Interviewer: The binder covers a largely helical surface, rich in arginine and lysine, on a peptidase M41 domain-containing protein from Amycolatopsis.

The target is: MAKYTDEEAATLALAAHEVGHAMVCREYGLKVLGVWIRSDAGQMDHADPDMTNQAQVDGALAVFFGGLEAGAMWAQRNVGMWRGEAMRWSKKCSESDLGHYAKLRRQGSLSQAKHQDMARRVIRGNWGRIDRLAKKLAADGQLSGRHFT

The starting minibinder is: MDETLVLLLDRAEAREAAEIVESINPGSQRLVPLGGDDDSDDPDDLFFYAVVGDPSPEDLRILEAKLQERFGKFGVVIVFMPKEIVEDYLRR

In silico complex, binder last:
């Protein structure tokens, strides 16, 4: 059963994408400064990692996969896509994130597979909270960083 | 321009894309994985693949059209990356 109009689904998926970034930040000690969405764009800002803290640097790299993984999880849970289909669907909204990852990856000490896995574990382990915050973000247009402490 | 074309694909997509890349100018161009997938246990993970063989602008235009025909207009993410970054990937 479709429980959302196409417009509602697009907004909620975008919100889940941005909350996914923020939740990965929370996991790896990167201060979330805020999350915003508009009808066709979203943004999550966080404080820079401490470049002398390798766990924070690798965490910041994993953040780039947080939106991809959250968007894919949203599609699996709300549209019934299989994971492969959901990942292919979610990457369409993730081009900028993954392009930045490609340019910054050399800062990290882990493989891309590890960075993807770090983000995926955060998304899977926190899905209930991500889903609730995505709905709030979609309704309010913004979330303060206090939601990600 | 000191950049090269890079695609973001899962492994199944990469096999199909490799055939498309090789079809443009057989023996001259191929799709090469940029690594980072050695310890992946998820078939749906996405990885970077570079087009090597120094394709002409016309080859790139034809390649983009063929990729869009096979995967849809938004079905493959295409990124230009500095050759230095690509070479660093390949060094690993």
């Amino acid at each position: 059963m479709a429980k959302y109009t196409d417009e509602e689904a697009a907004t909620l998926a975008l919100a889940a994408h941005e909350v996914g970034h923020a939740m990965v930040c929370r996991e790896y000690g990167l201060k979330v400064l805020g999350v915003w969405i508009r009808s066709d764009a979203g943004q999550m800002d966080h404080a820079d990692p401490d470049m002398t803290n390798q766990a924070q640097v690798d965490g910041a790299l994993a953040v780039f996969f947080g939106g991809l993984e959250a968007g894919a999880m949203w599609a699996q849970r709300n549209v019934g896509m299989w994971r492969g289909e959901a990942m292919r669907w979610s990457k369409k909204c993730s081009e900028s994130d993954l392009g930045h990852y490609a340019k910054l990856r050399r800062q990290g000490s882990l493989s891309q597979a590890k960075h993807q896995d770090m983000a995926r574990r955060v998304i899977r382990g926190n899905w209930g909270r991500i889903d609730r915050l995505a709905k709030k973000l979609a309704a309010d247009g913004q979330l303060s960083g206090r939601h990600f402490t | 321009m000191d950049e090269t074309l890079v695609l973001l694909l899962d492994r199944a997509e990469a096999r199909e894309a490799a055939e498309i890349v090789e079809s443009i100018n057989p023996g001259s161009q191929r799709l090469v994985p940029l690594g980072g997938d050695d310890d992946s246990d998820d078939p749906d993970d996405l990885f970077f693949y570079a087009v090597v063989g120094d394709p002409s602008p016309e080859d790139l235009r034809i390649l983009e059209a063929k990729l869009q025909e096979r995967f849809g207009k938004f079905g493959v993410v295409i990124v230009f990356m500095p050759k230095e970054i690509v070479e660093d990937y390949l060094r690993r």

Designer: All the structures and binding effects here come from computation, not measurement.

Interviewer: The first trial is G36D, at a binder loop glycine that makes a backbone hydrogen bond with target A113. If I dropped it, would I miss a better predicted binder?

Designer: No, drop it; predicted binding declines. The aspartate rests against target S111 and loses that bond. Glycine probably allows a backbone shape that aspartate resists.

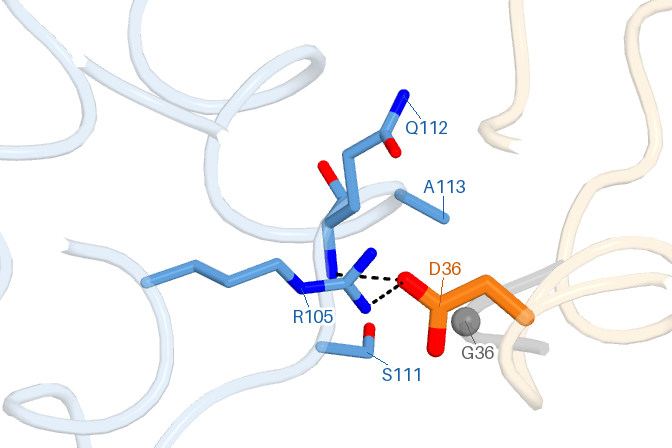
G36D, with the old side chain gray, the new one orange, and target R105, S111, Q112 and A113 blue. The close-ups each come from a single predicted structure, whose polar contacts are dashed; the text follows the consensus of the predictions, so the two can differ.

Interviewer: V77A trims a fourth-strand valine lying against target K91 and E95. Is it worse than the running best?

Designer: No, it is predicted to be better, and it carries forward. Alanine keeps both contacts, while binder K73 gains a salt bridge to target E85. A smaller side chain may let the strand settle more comfortably.

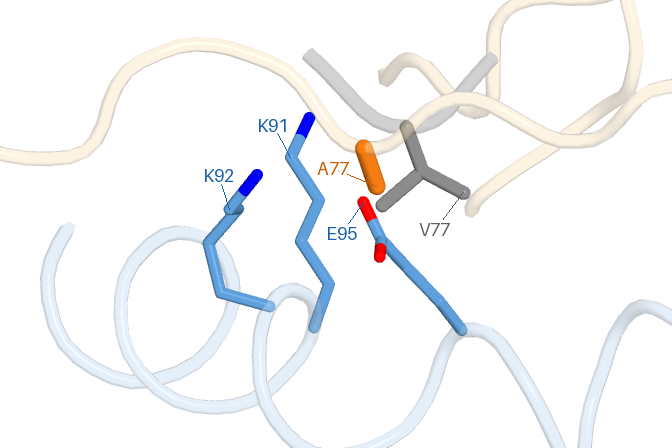
V77A with target K91, K92 and E95.

Interviewer: F74D replaces a loop ring touching target E85, R88 and W89. Would it be expected to raise or lower binding?

Designer: Lower it sharply, most likely. No reliable bound arrangement emerges, so there are no new contacts to explain why.

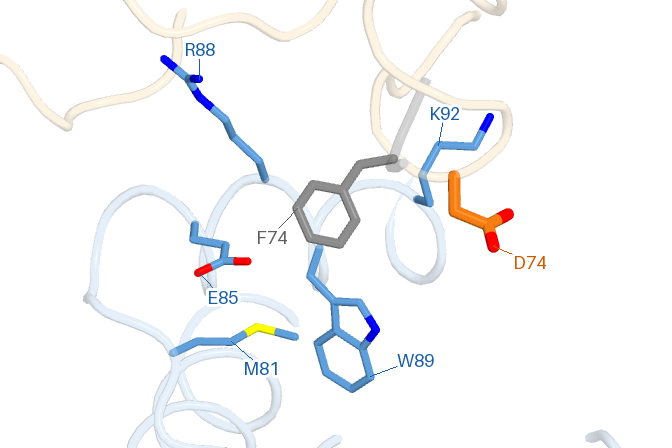
F74D laid onto the earlier pose, with target E85, R88, W89 and K92.

Interviewer: K73M+D88N alters a loop lysine paired with target E85 and a third-helix aspartate paired with target R106. Is it predicted to bind worse?

Designer: Yes, worse in the prediction. Methionine only grazes target K92, and asparagine target R106. Losing both salt bridges plausibly hurts, though neither mutation can be blamed alone.

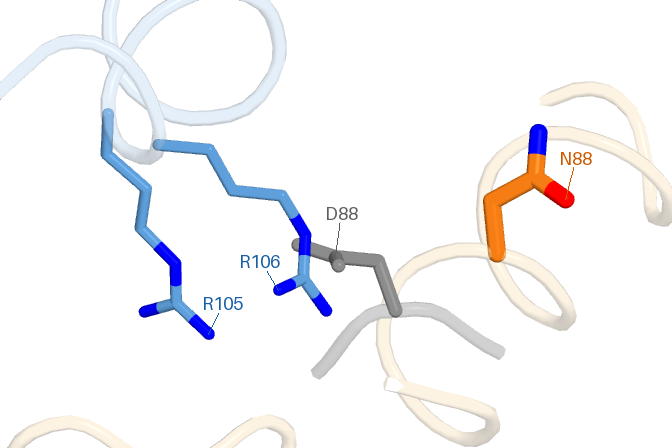
D88N with target R105 and R106.

Interviewer: D45Q changes a loop aspartate that touches target Q116 and forms a salt bridge with target R120. Does it improve modelled affinity?

Designer: No, computed affinity is poorer. Glutamine touches target A113 and hydrogen-bonds to target Q116, but binder L46 loses its own bond there. A neutral amide apparently cannot replace the charge pair.

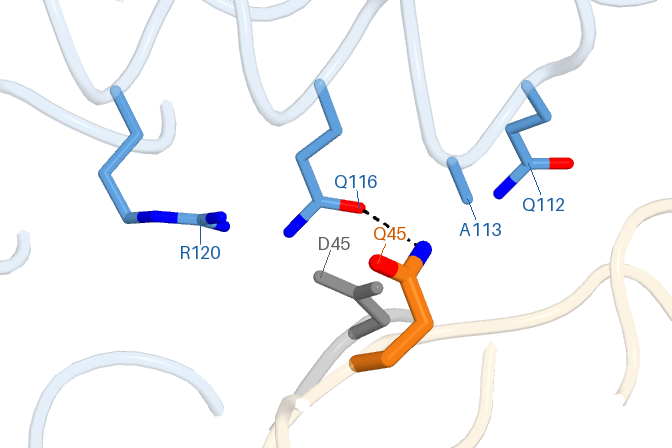
D45Q with target A113, Q116 and R120.

Interviewer: A77R revisits the alanine against target K91 and E95. Would skipping it mean missing a better predicted binder?

Designer: No, modelled binding declines. Arginine only brushes target E95, and binder V79 and I85 lose contacts. As with valine, the extra bulk seems unwelcome.

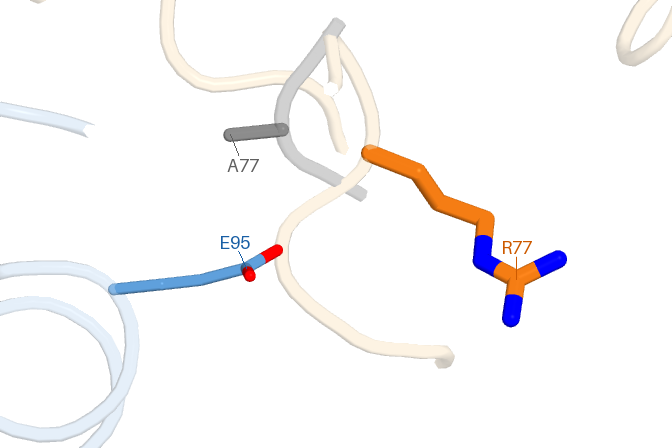
A77R with target E95, the old binder laid onto the new pose.

Interviewer: L46Y replaces a loop leucine nestled against target L68, M87 and K91, its backbone bonded to target Q112 and Q116. Is this variant worse?

Designer: Yes, it is predicted to be far worse. The binder has no dependable placement. A spot that fits leucine may be too tight for a rigid ring with a polar tip.

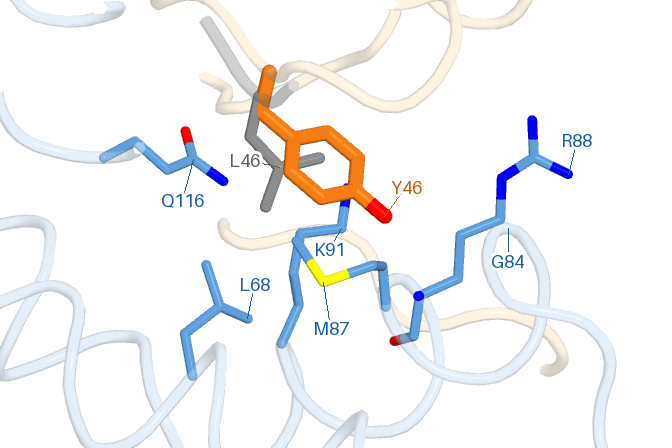
L46Y with target L68, M87, K91 and Q116.

Interviewer: F74D+M81L changes the ring against target E85, R88 and W89, plus a fourth-strand methionine on target A102. Does computed binding rise or fall?

Designer: It is expected to rise, and both mutations join V77A in the running best. Aspartate lies against target K92, leucine reaches target A102 and K103, and binder residues 34 to 36 gain backbone bonds to target R105 and Q112. Since F74D alone fares badly, M81L appears to rescue it, perhaps through snugger packing. M81L by itself is untested.

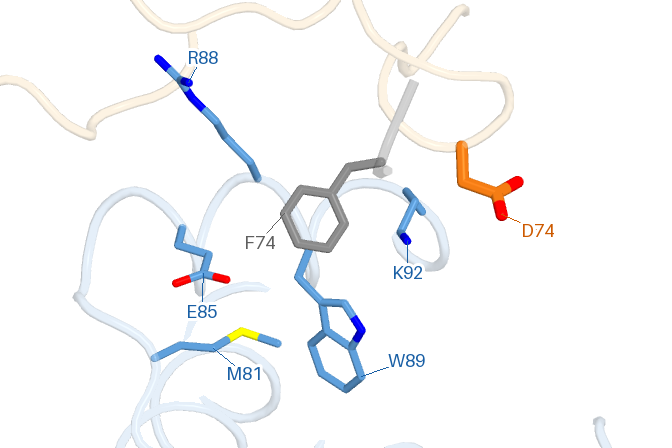
F74D with target E85, R88, W89 and K92.

Interviewer: D10E lengthens a loop acid that pairs with target R88. Does it give better computed affinity than the running best?

Designer: No, predicted affinity is about equal, so it isn't kept. Glutamate retains the salt bridge, but binder E13 loses its own to that arginine. The two acids may compete.

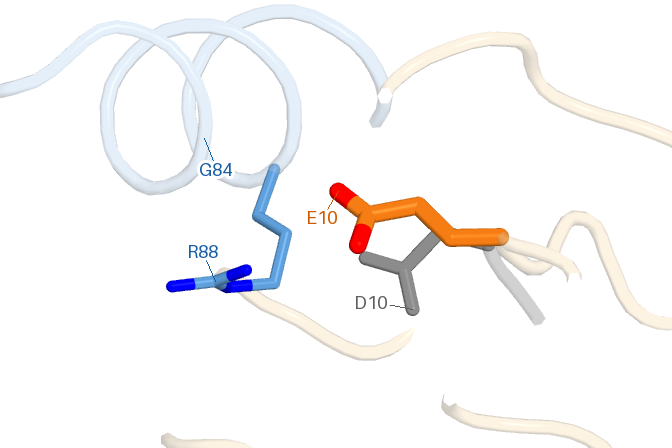
D10E with target G84 and R88.

Interviewer: I85D replaces a third-helix isoleucine resting on target K103. Would I lose a better predicted binder by leaving it out?

Designer: No, computed binding falls steeply. Aspartate forms a salt bridge with target R106, but binder G35 and G36 lose their backbone bonds to the target. The new charge pair seems a poor trade for those bonds and the nonpolar packing.

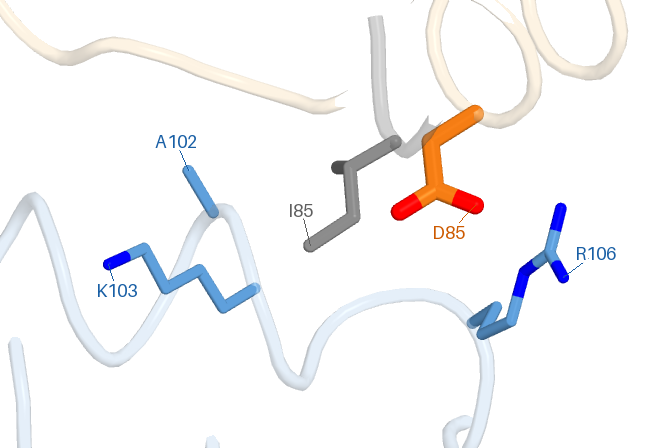
I85D with target A102, K103 and R106.

Interviewer: L34Q changes a loop leucine whose backbone bonds to target R105. Is it worse than the running best?

Designer: Yes, far worse, by prediction. Glutamine keeps that bond, but binder G35 and G36 lose theirs to target R105, Q112 and A113. Leucine may help shape this loop.

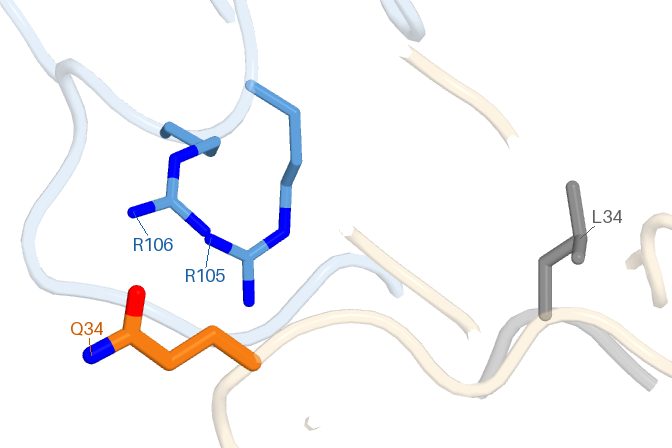
L34Q with target R105 and R106, the old binder laid onto the new pose.

Interviewer: D10S puts serine in place of the loop aspartate paired with target R88. Is that predicted to raise or lower binding?

Designer: Raise it, most likely, and it carries forward. Serine makes no lasting target contact, while binder L46 gains one with target M87. The salt bridge seems dispensable, perhaps because binder E13 already pairs with that arginine, though the contacts don't fully explain the gain.

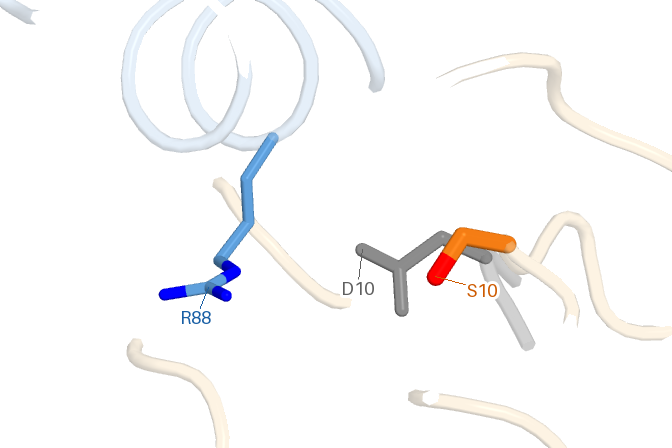
D10S with target R88.

Interviewer: L81E+P82L alters the fourth strand, where leucine touches target A102 and K103 and proline skims the same lysine. Is its modelled binding worse?

Designer: Yes, it is expected to bind much worse. The new leucine meets target K103, but glutamate finds no steady partner, and binder E13 loses its salt bridge to target K91. Position 81 may need a nonpolar side chain, but the two effects can't be separated.

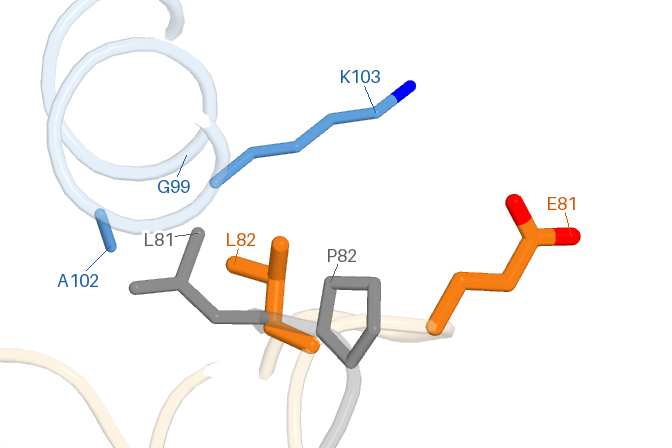
L81E+P82L with target G99, A102 and K103, the old binder laid onto the new pose.

Interviewer: D44N neutralizes a loop aspartate lying against target R83 and G84. Is predicted affinity better?

Designer: No, modelled affinity is about equal, and aspartate stays. Asparagine lightly touches those residues and target M87. With no salt bridge to lose, the charge probably matters little.

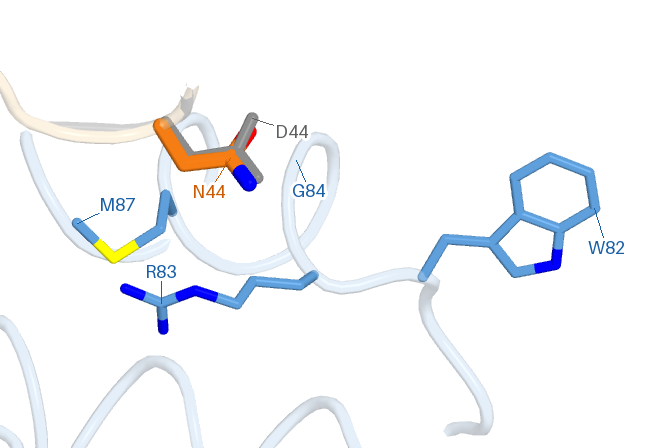
D44N with target R83, G84 and M87.

Interviewer: L34K puts lysine where leucine's backbone bonds to target R105. Would dropping it cost me a better predicted binder?

Designer: No, computed binding declines. Lysine hardly reaches that arginine, and binder G35 and G36 lose their backbone bonds. Charge repulsion may contribute, but neutral glutamine also hurts, which points to the loss of leucine.

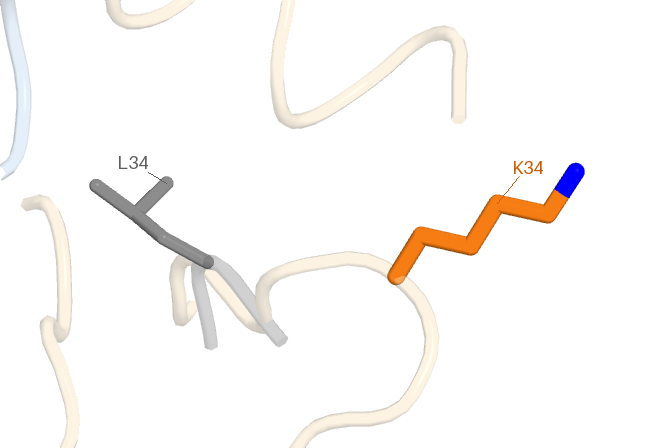
L34K, with the old binder laid onto the new pose.

Interviewer: L34T swaps that same leucine, bonded to target R105, for threonine. Is this variant worse?

Designer: Yes, it is computed to be worse, so leucine stays. The backbone bond survives, and the contacts don't explain the decline.

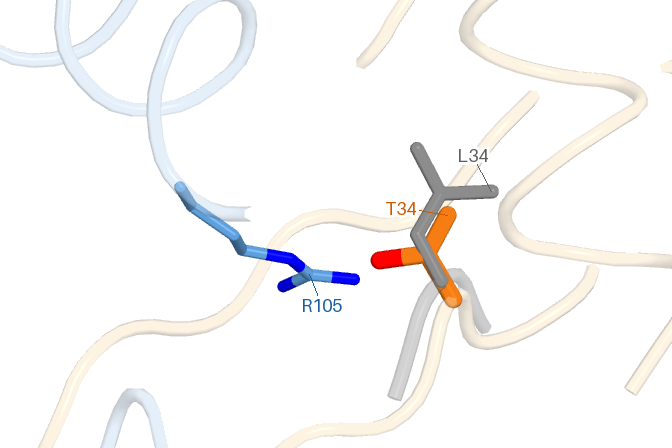
L34T with target R105.

Interviewer: Which design is best overall?

Designer: The one carrying D10S+F74D+V77A+M81L, predicted to bind far better than the start, with a confidently modelled interface.

Its sequence is: MDETLVLLLSRAEAREAAEIVESINPGSQRLVPLGGDDDSDDPDDLFFYAVVGDPSPEDLRILEAKLQERFGKDGVAIVFLPKEIVEDYLRR

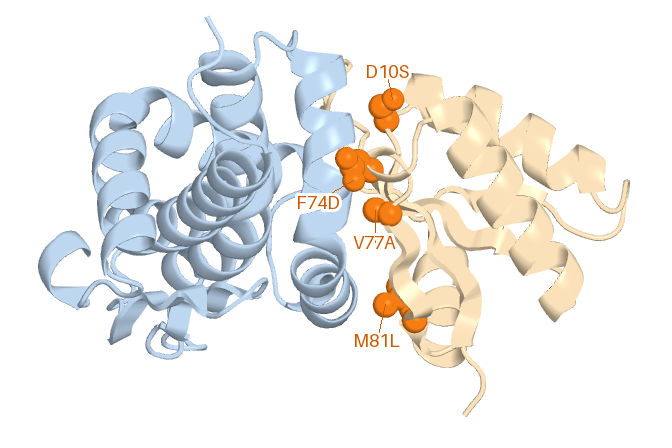
The final complex, with the target pale blue, the binder pale orange and the mutated side chains as orange spheres.

Interviewer: What does this target want from a binder?

Designer: The predictions favor a nonpolar center: binder L46 against target L68 and M87, and binder F48 against target L98, Y101 and A102. Binder L81 and I85 extend that packing to target K103, while binder position 77 does best with a small alanine.

Around this, they favor well-placed acids: binder E13 facing target R88 and K91, binder D42 and D45 facing target R120, and binder D88 facing target R106. For binder E13, D42 and F48, the evidence is contacts alone. They also favor keeping the binder's L34, G35 and G36 loop, whose backbone bonds to target R105, Q112 and A113.

They disfavor tyrosine at binder position 46, bulk at 77, polar replacements at 34, and aspartate at 36 or 85. Aspartate at 74 is favored only alongside M81L, and serine beats either acid at 10, so even on this positive surface an extra salt bridge need not improve predicted binding.